Scientist: The target is a cyclophilin-like fold protein from Sutterella wadsworthensis: MQIELNASAAAENFAKRLPMKVVWEDFGKLERIARLSERLEVGRDPVVKSPVRGTFAYYVPWGNLCLFRIGGNAPSRDLVELGTVDETALQAVIQSGGREVELRTR

The starting nanobody, numbered sequentially along the chain, is: QVQLVESGGGLVQPGGRLRLSCAASGFTFSMYIMQWYRQSPGTERELVAAIGLSPDVTDYGDSVKGRFTISRDNAKTTVYLEMNSLKPEDTATYYCSAYRDREFYWGRGTQVTVSS

Colleague: Every structure and change in binding here is a prediction, not a measurement.

Scientist: In which direction does D59→G in the binder's CDR2 shift affinity?

Colleague: Downward; predicted affinity drops sharply. D59 forms a salt bridge with the target's R53, which glycine cannot make, and no reliable binding pose emerges. The starting design may depend on that charge pair.

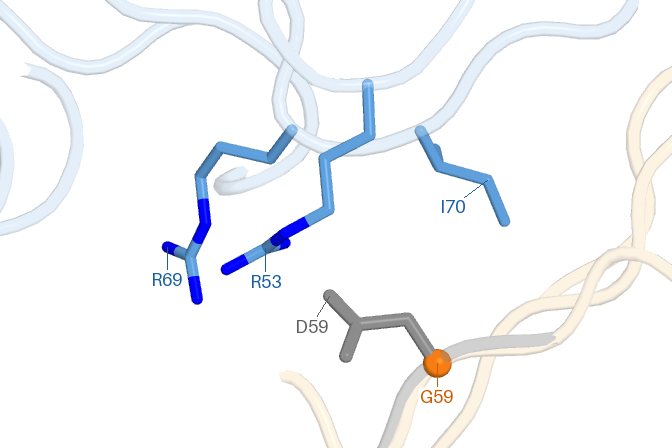
D59→G on the earlier pose near target R53, R69 and I70, with the old side chain gray, the new orange and the target blue. These views use one predicted model apiece and draw its polar contacts as dashes; the text counts only contacts that most of the models share.

Scientist: How would binding shift if CDR3 took on Y99→L?

Colleague: It would probably strengthen greatly, making this the running best. Tyrosine contacts target F27 and L30 and hydrogen-bonds to E31. Leucine keeps only F27, while binder D59 gains contact with target I70. A smaller nonpolar side chain may fit better here, despite the lost hydrogen bond.

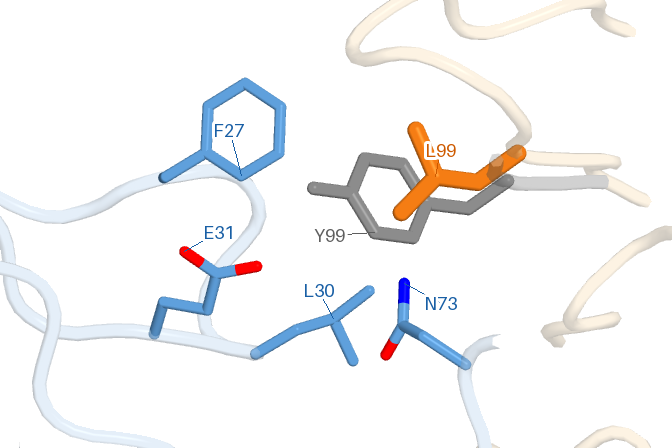
Y99→L beside target F27, L30 and E31.

Scientist: What's the verdict on D59→Y with L99→W?

Colleague: Unfavourable, with much weaker predicted binding. Aromatic rings replace the aspartate paired with target R53 and the leucine against target F27, and the model cannot place the binder confidently. Either edit could be responsible.

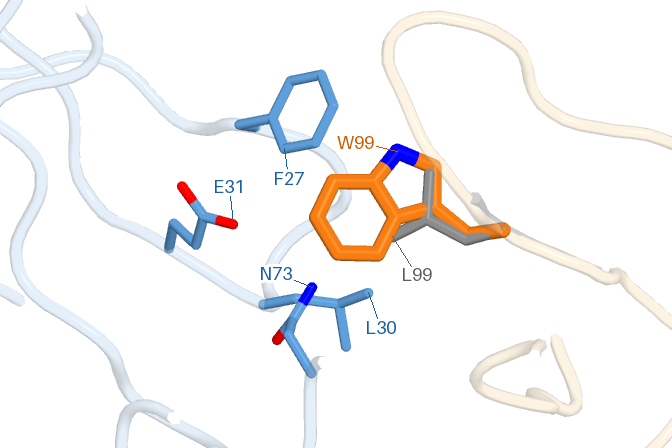
L99→W on the earlier pose, near target F27, L30 and E31.

Scientist: Which way does V57→M in CDR2 move affinity?

Colleague: Downward; it likely drops. Valine rests against target I70, whereas methionine finds no lasting partner, although binder I33 picks up target G72. A short, branched side chain may suit this loop better.

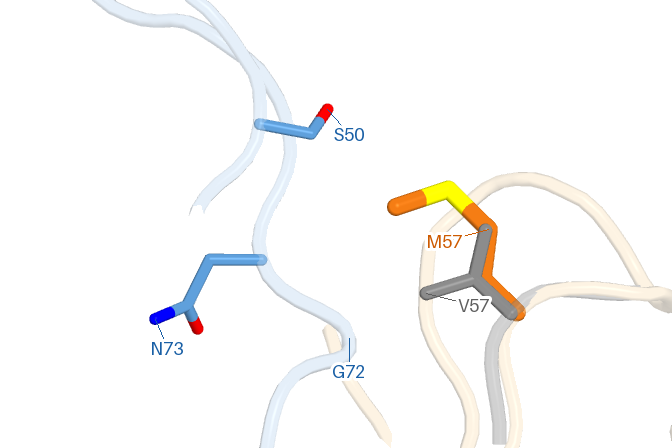
V57→M near target S50, G72 and N73, with the old binder laid onto the new pose.

Scientist: How would binding respond to P55→E, also in CDR2?

Colleague: It would likely weaken. Neither residue consistently touches the target, but binder V57 loses its contact with target I70. Proline may help by holding CDR2 in shape.

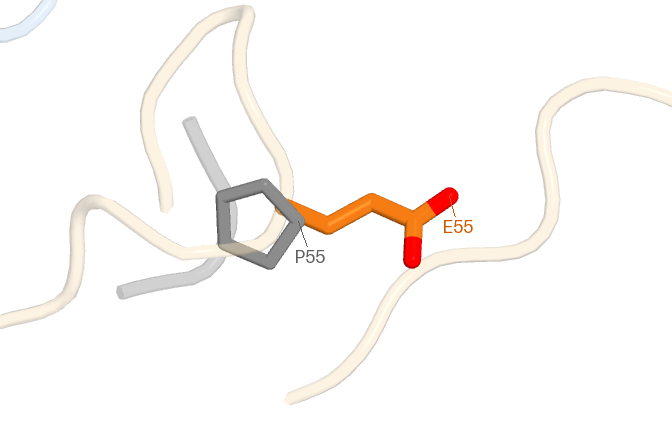
P55→E, with no target residue close enough to draw.

Scientist: What's the verdict on G52→T in that loop?

Colleague: Unfavourable: predicted binding is far weaker. Glycine just grazes target I70 and G71, and with threonine no dependable pose appears. Perhaps there is no room for a side chain, or the backbone needs glycine's freedom.

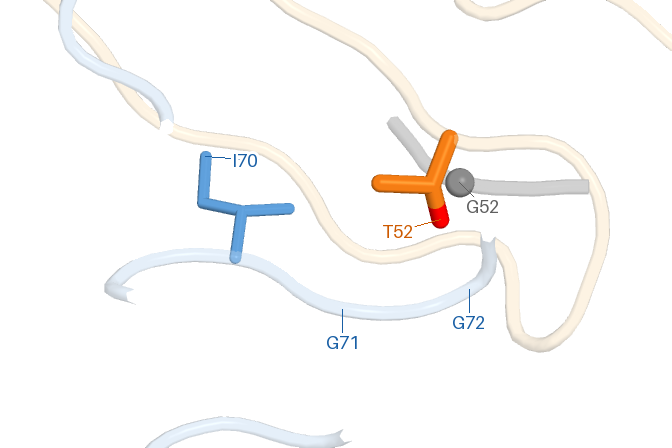
G52→T beside target I70, G71 and G72.

Scientist: Where does its neighbour's edit, I51→P, send affinity?

Colleague: Steeply downward, by prediction, leaving the pose uncertain. Isoleucine only brushes target I70, so lost contact explains little. Proline lacks a backbone NH and may distort the strand entering CDR2.

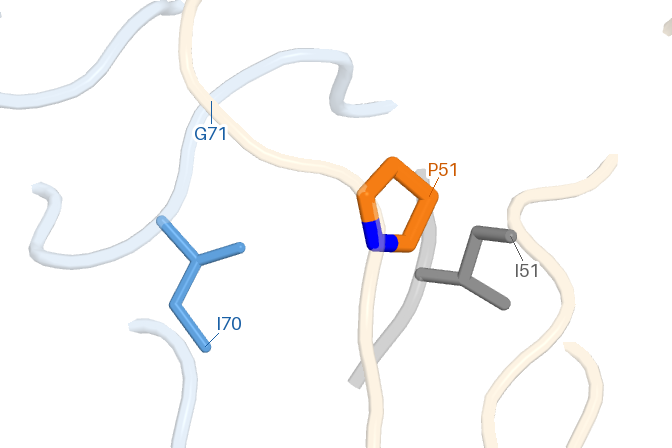
I51→P beside target I70 and G71.

Scientist: How would binding change with R102→G in CDR3?

Colleague: It would likely weaken greatly. Arginine lies against the target's aromatic F27, Y59 and W62 and forms a salt bridge with its E31. Glycine offers neither reach nor charge, and no convincing complex is found.

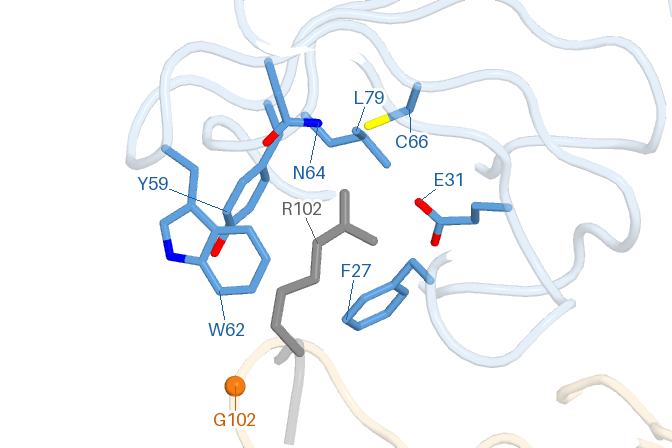
R102→G on the earlier pose, near target F27, E31, Y59 and W62.

Scientist: What's the verdict on M34→L in CDR1 with L53→I in CDR2?

Colleague: Favourable: predicted binding improves greatly, and this candidate becomes the running best. Position 34 has no stable target contact either way. Isoleucine keeps leucine's backbone hydrogen bond to target G72 and its contacts with N73 and A74, but packs less against G72. Binder F104 also loses target G28. These contacts don't explain the gain, and neither edit can be credited alone.

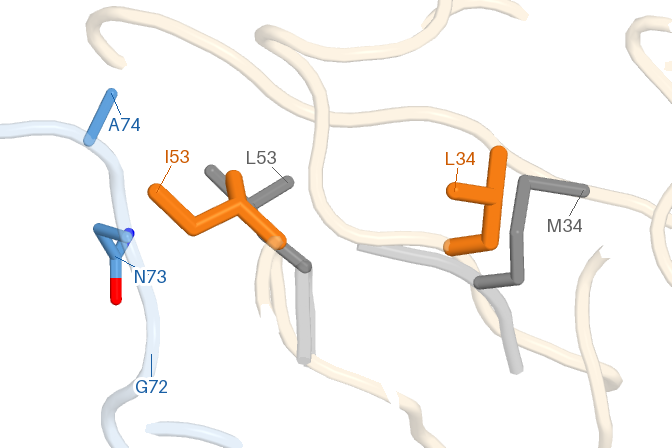
L53→I and M34→L, with target G72, N73 and A74.

Scientist: In which direction does R102→L take affinity?

Colleague: Downward; it likely falls a long way, with no trustworthy pose. Leucine could in principle sit against the target's aromatic rings, but it is shorter and cannot pair with target E31. Nonpolar bulk alone seems insufficient.

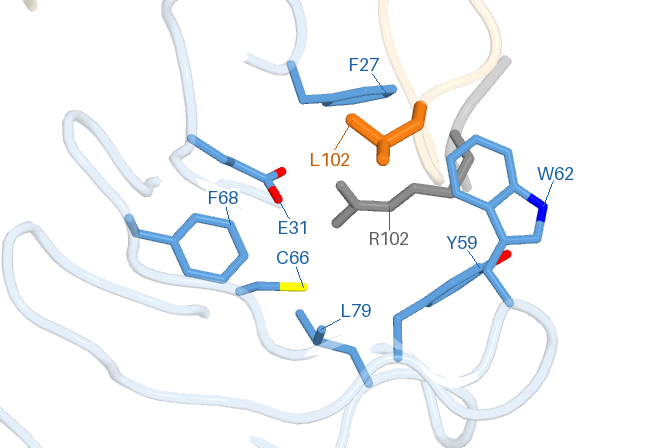
R102→L on the earlier pose, near target F27, E31, Y59 and W62.

Scientist: How would binding shift with I53→N?

Colleague: It would probably become much weaker. Asparagine retains the backbone hydrogen bond to target G72 and the contact with A74, but loses N73, while binder I33 gains target G72. The backbone bond apparently needs nonpolar packing alongside it.

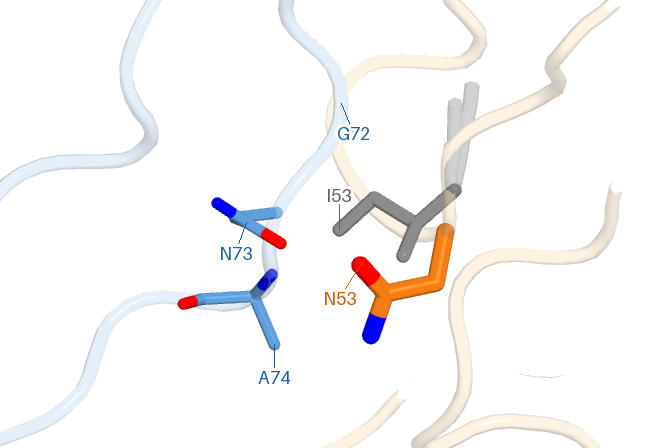
I53→N beside target G72, N73 and A74.

Scientist: What's the verdict on V57→A with R102→S?

Colleague: Unfavourable, with a large predicted loss and no settled pose. Valine only skims target I70, G71 and G72, while serine gives up arginine's aromatic contacts and salt bridge. The earlier edits at 102 make serine the likelier cause, but this pair cannot establish it.

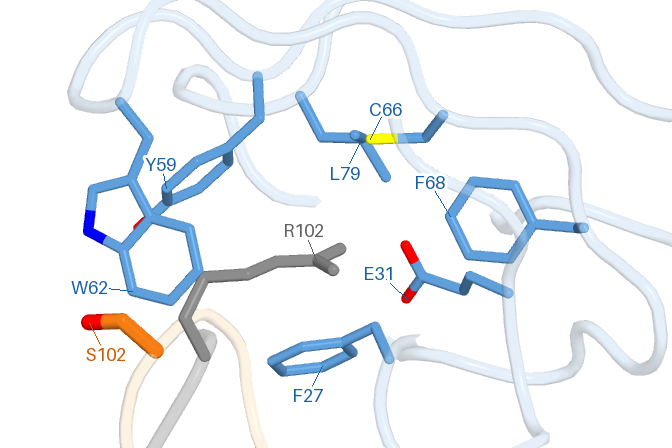
R102→S on the earlier pose, near target F27, E31, Y59 and W62.

Scientist: Which way does D59→G move affinity in the running best?

Colleague: Upward; it likely rises, and this candidate takes over as the running best. The salt bridge to target R53 disappears and contact with I70 becomes faint, while binder V57 settles against target G72. This same edit hurts the starting design. With L99, L34 and I53 present, the interface may hold well enough to spare the bridge and let CDR2 adjust.

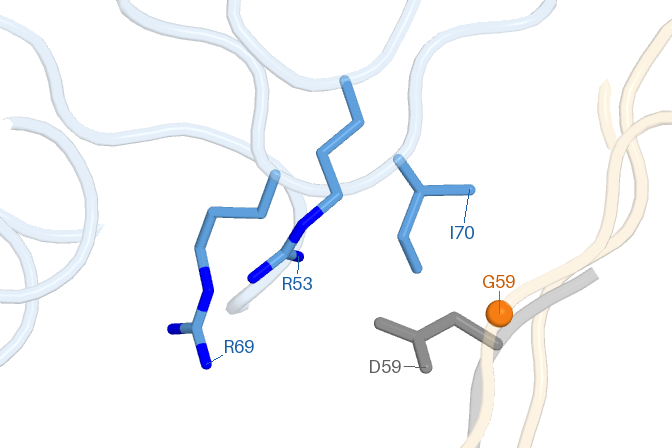
D59→G beside target R53, R69 and I70.

Scientist: How would binding fare with A50→S and I53→S, both in CDR2?

Colleague: It would likely weaken severely, with no credible pose. Alanine lightly touches target L30 and I70, and isoleucine lies against N73 and A74. Both sites turn polar, which may spoil their packing, though the effects can't be separated.

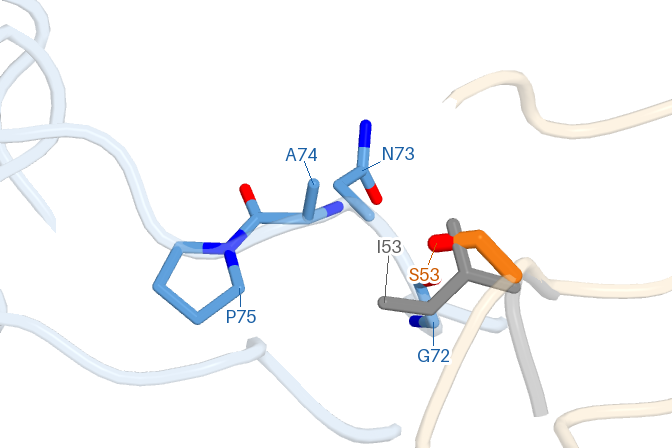
I53→S on the earlier pose, near target G72, N73 and A74.

Scientist: What's the verdict on I33→Y in CDR1 with I53→M?

Colleague: Unfavourable: predicted binding is much weaker, and the binder shifts position. I33 contacts target N73, whereas tyrosine only just reaches P75. Methionine loses isoleucine's contacts, including the backbone bond to target G72. Either longer side chain might displace the binder from this loop.

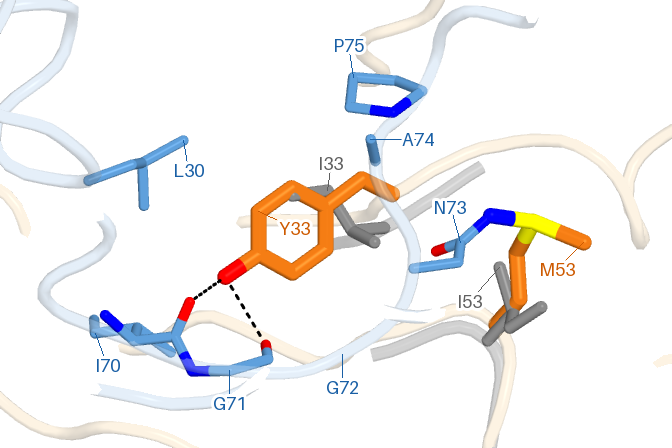
I33→Y and I53→M, with target G72, N73, A74 and P75.

Scientist: In which direction does A50→M shift affinity?

Colleague: Downward; it likely plunges, and the binder's placement becomes unclear. Alanine already brushes target L30 and I70, so methionine probably crowds the gap.

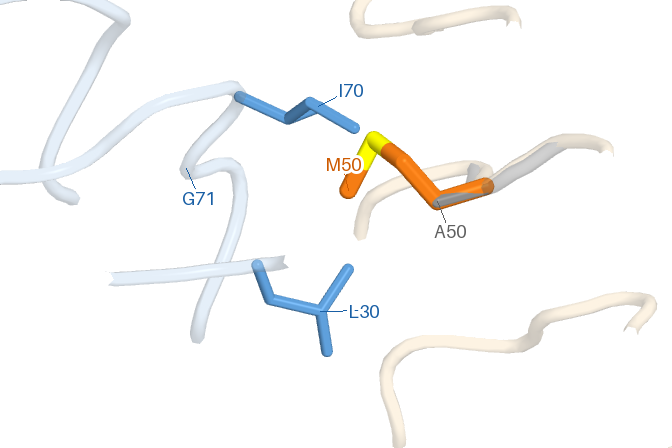
A50→M on the earlier pose, near target L30, I70 and G71.

Scientist: Which design is best overall?

Colleague: The one carrying Y99→L, M34→L, L53→I and D59→G, with a confidently modelled interface and much stronger predicted binding than the start: QVQLVESGGGLVQPGGRLRLSCAASGFTFSMYILQWYRQSPGTERELVAAIGISPDVTGYGDSVKGRFTISRDNAKTTVYLEMNSLKPEDTATYYCSALRDREFYWGRGTQVTVSS

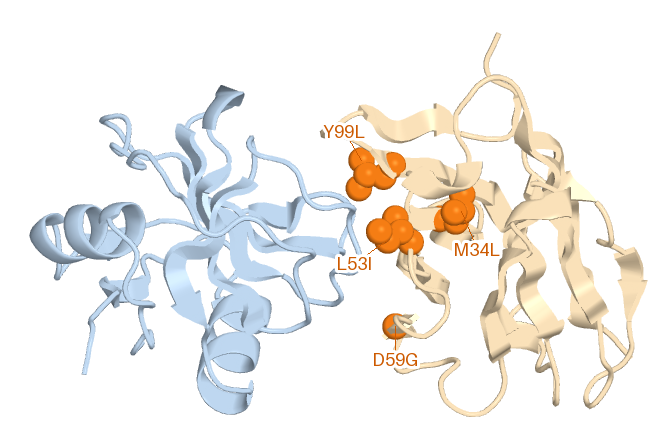
The final complex, with the target pale blue, the binder pale orange and side chains that differ from the start as orange spheres.

Scientist: What does this target want from a binder?

Colleague: The predictions favour covering two patches. At the first, binder R102 supplies a long, positive side chain that meets target F27, Y59 and W62 and pairs with E31. Leucine at binder 99 is preferred to tyrosine against target F27. Binder Q35, Y37, L47 and F104 cover target F27 through L30, with Y37 hydrogen-bonding to the G28 backbone, though no candidate varies them.

At the second, the target's loop from I70 to A74, the predictions favour compact, branched, nonpolar side chains at binder 33, 53 and 57, with a backbone hydrogen bond from 53 to target G72. They also favour keeping binder I51 and P55, probably for CDR2's shape, and glycine at 59 only in the later background. They disfavour replacing R102, putting a polar residue at 53, lengthening 57, or adding bulk at A50 or G52.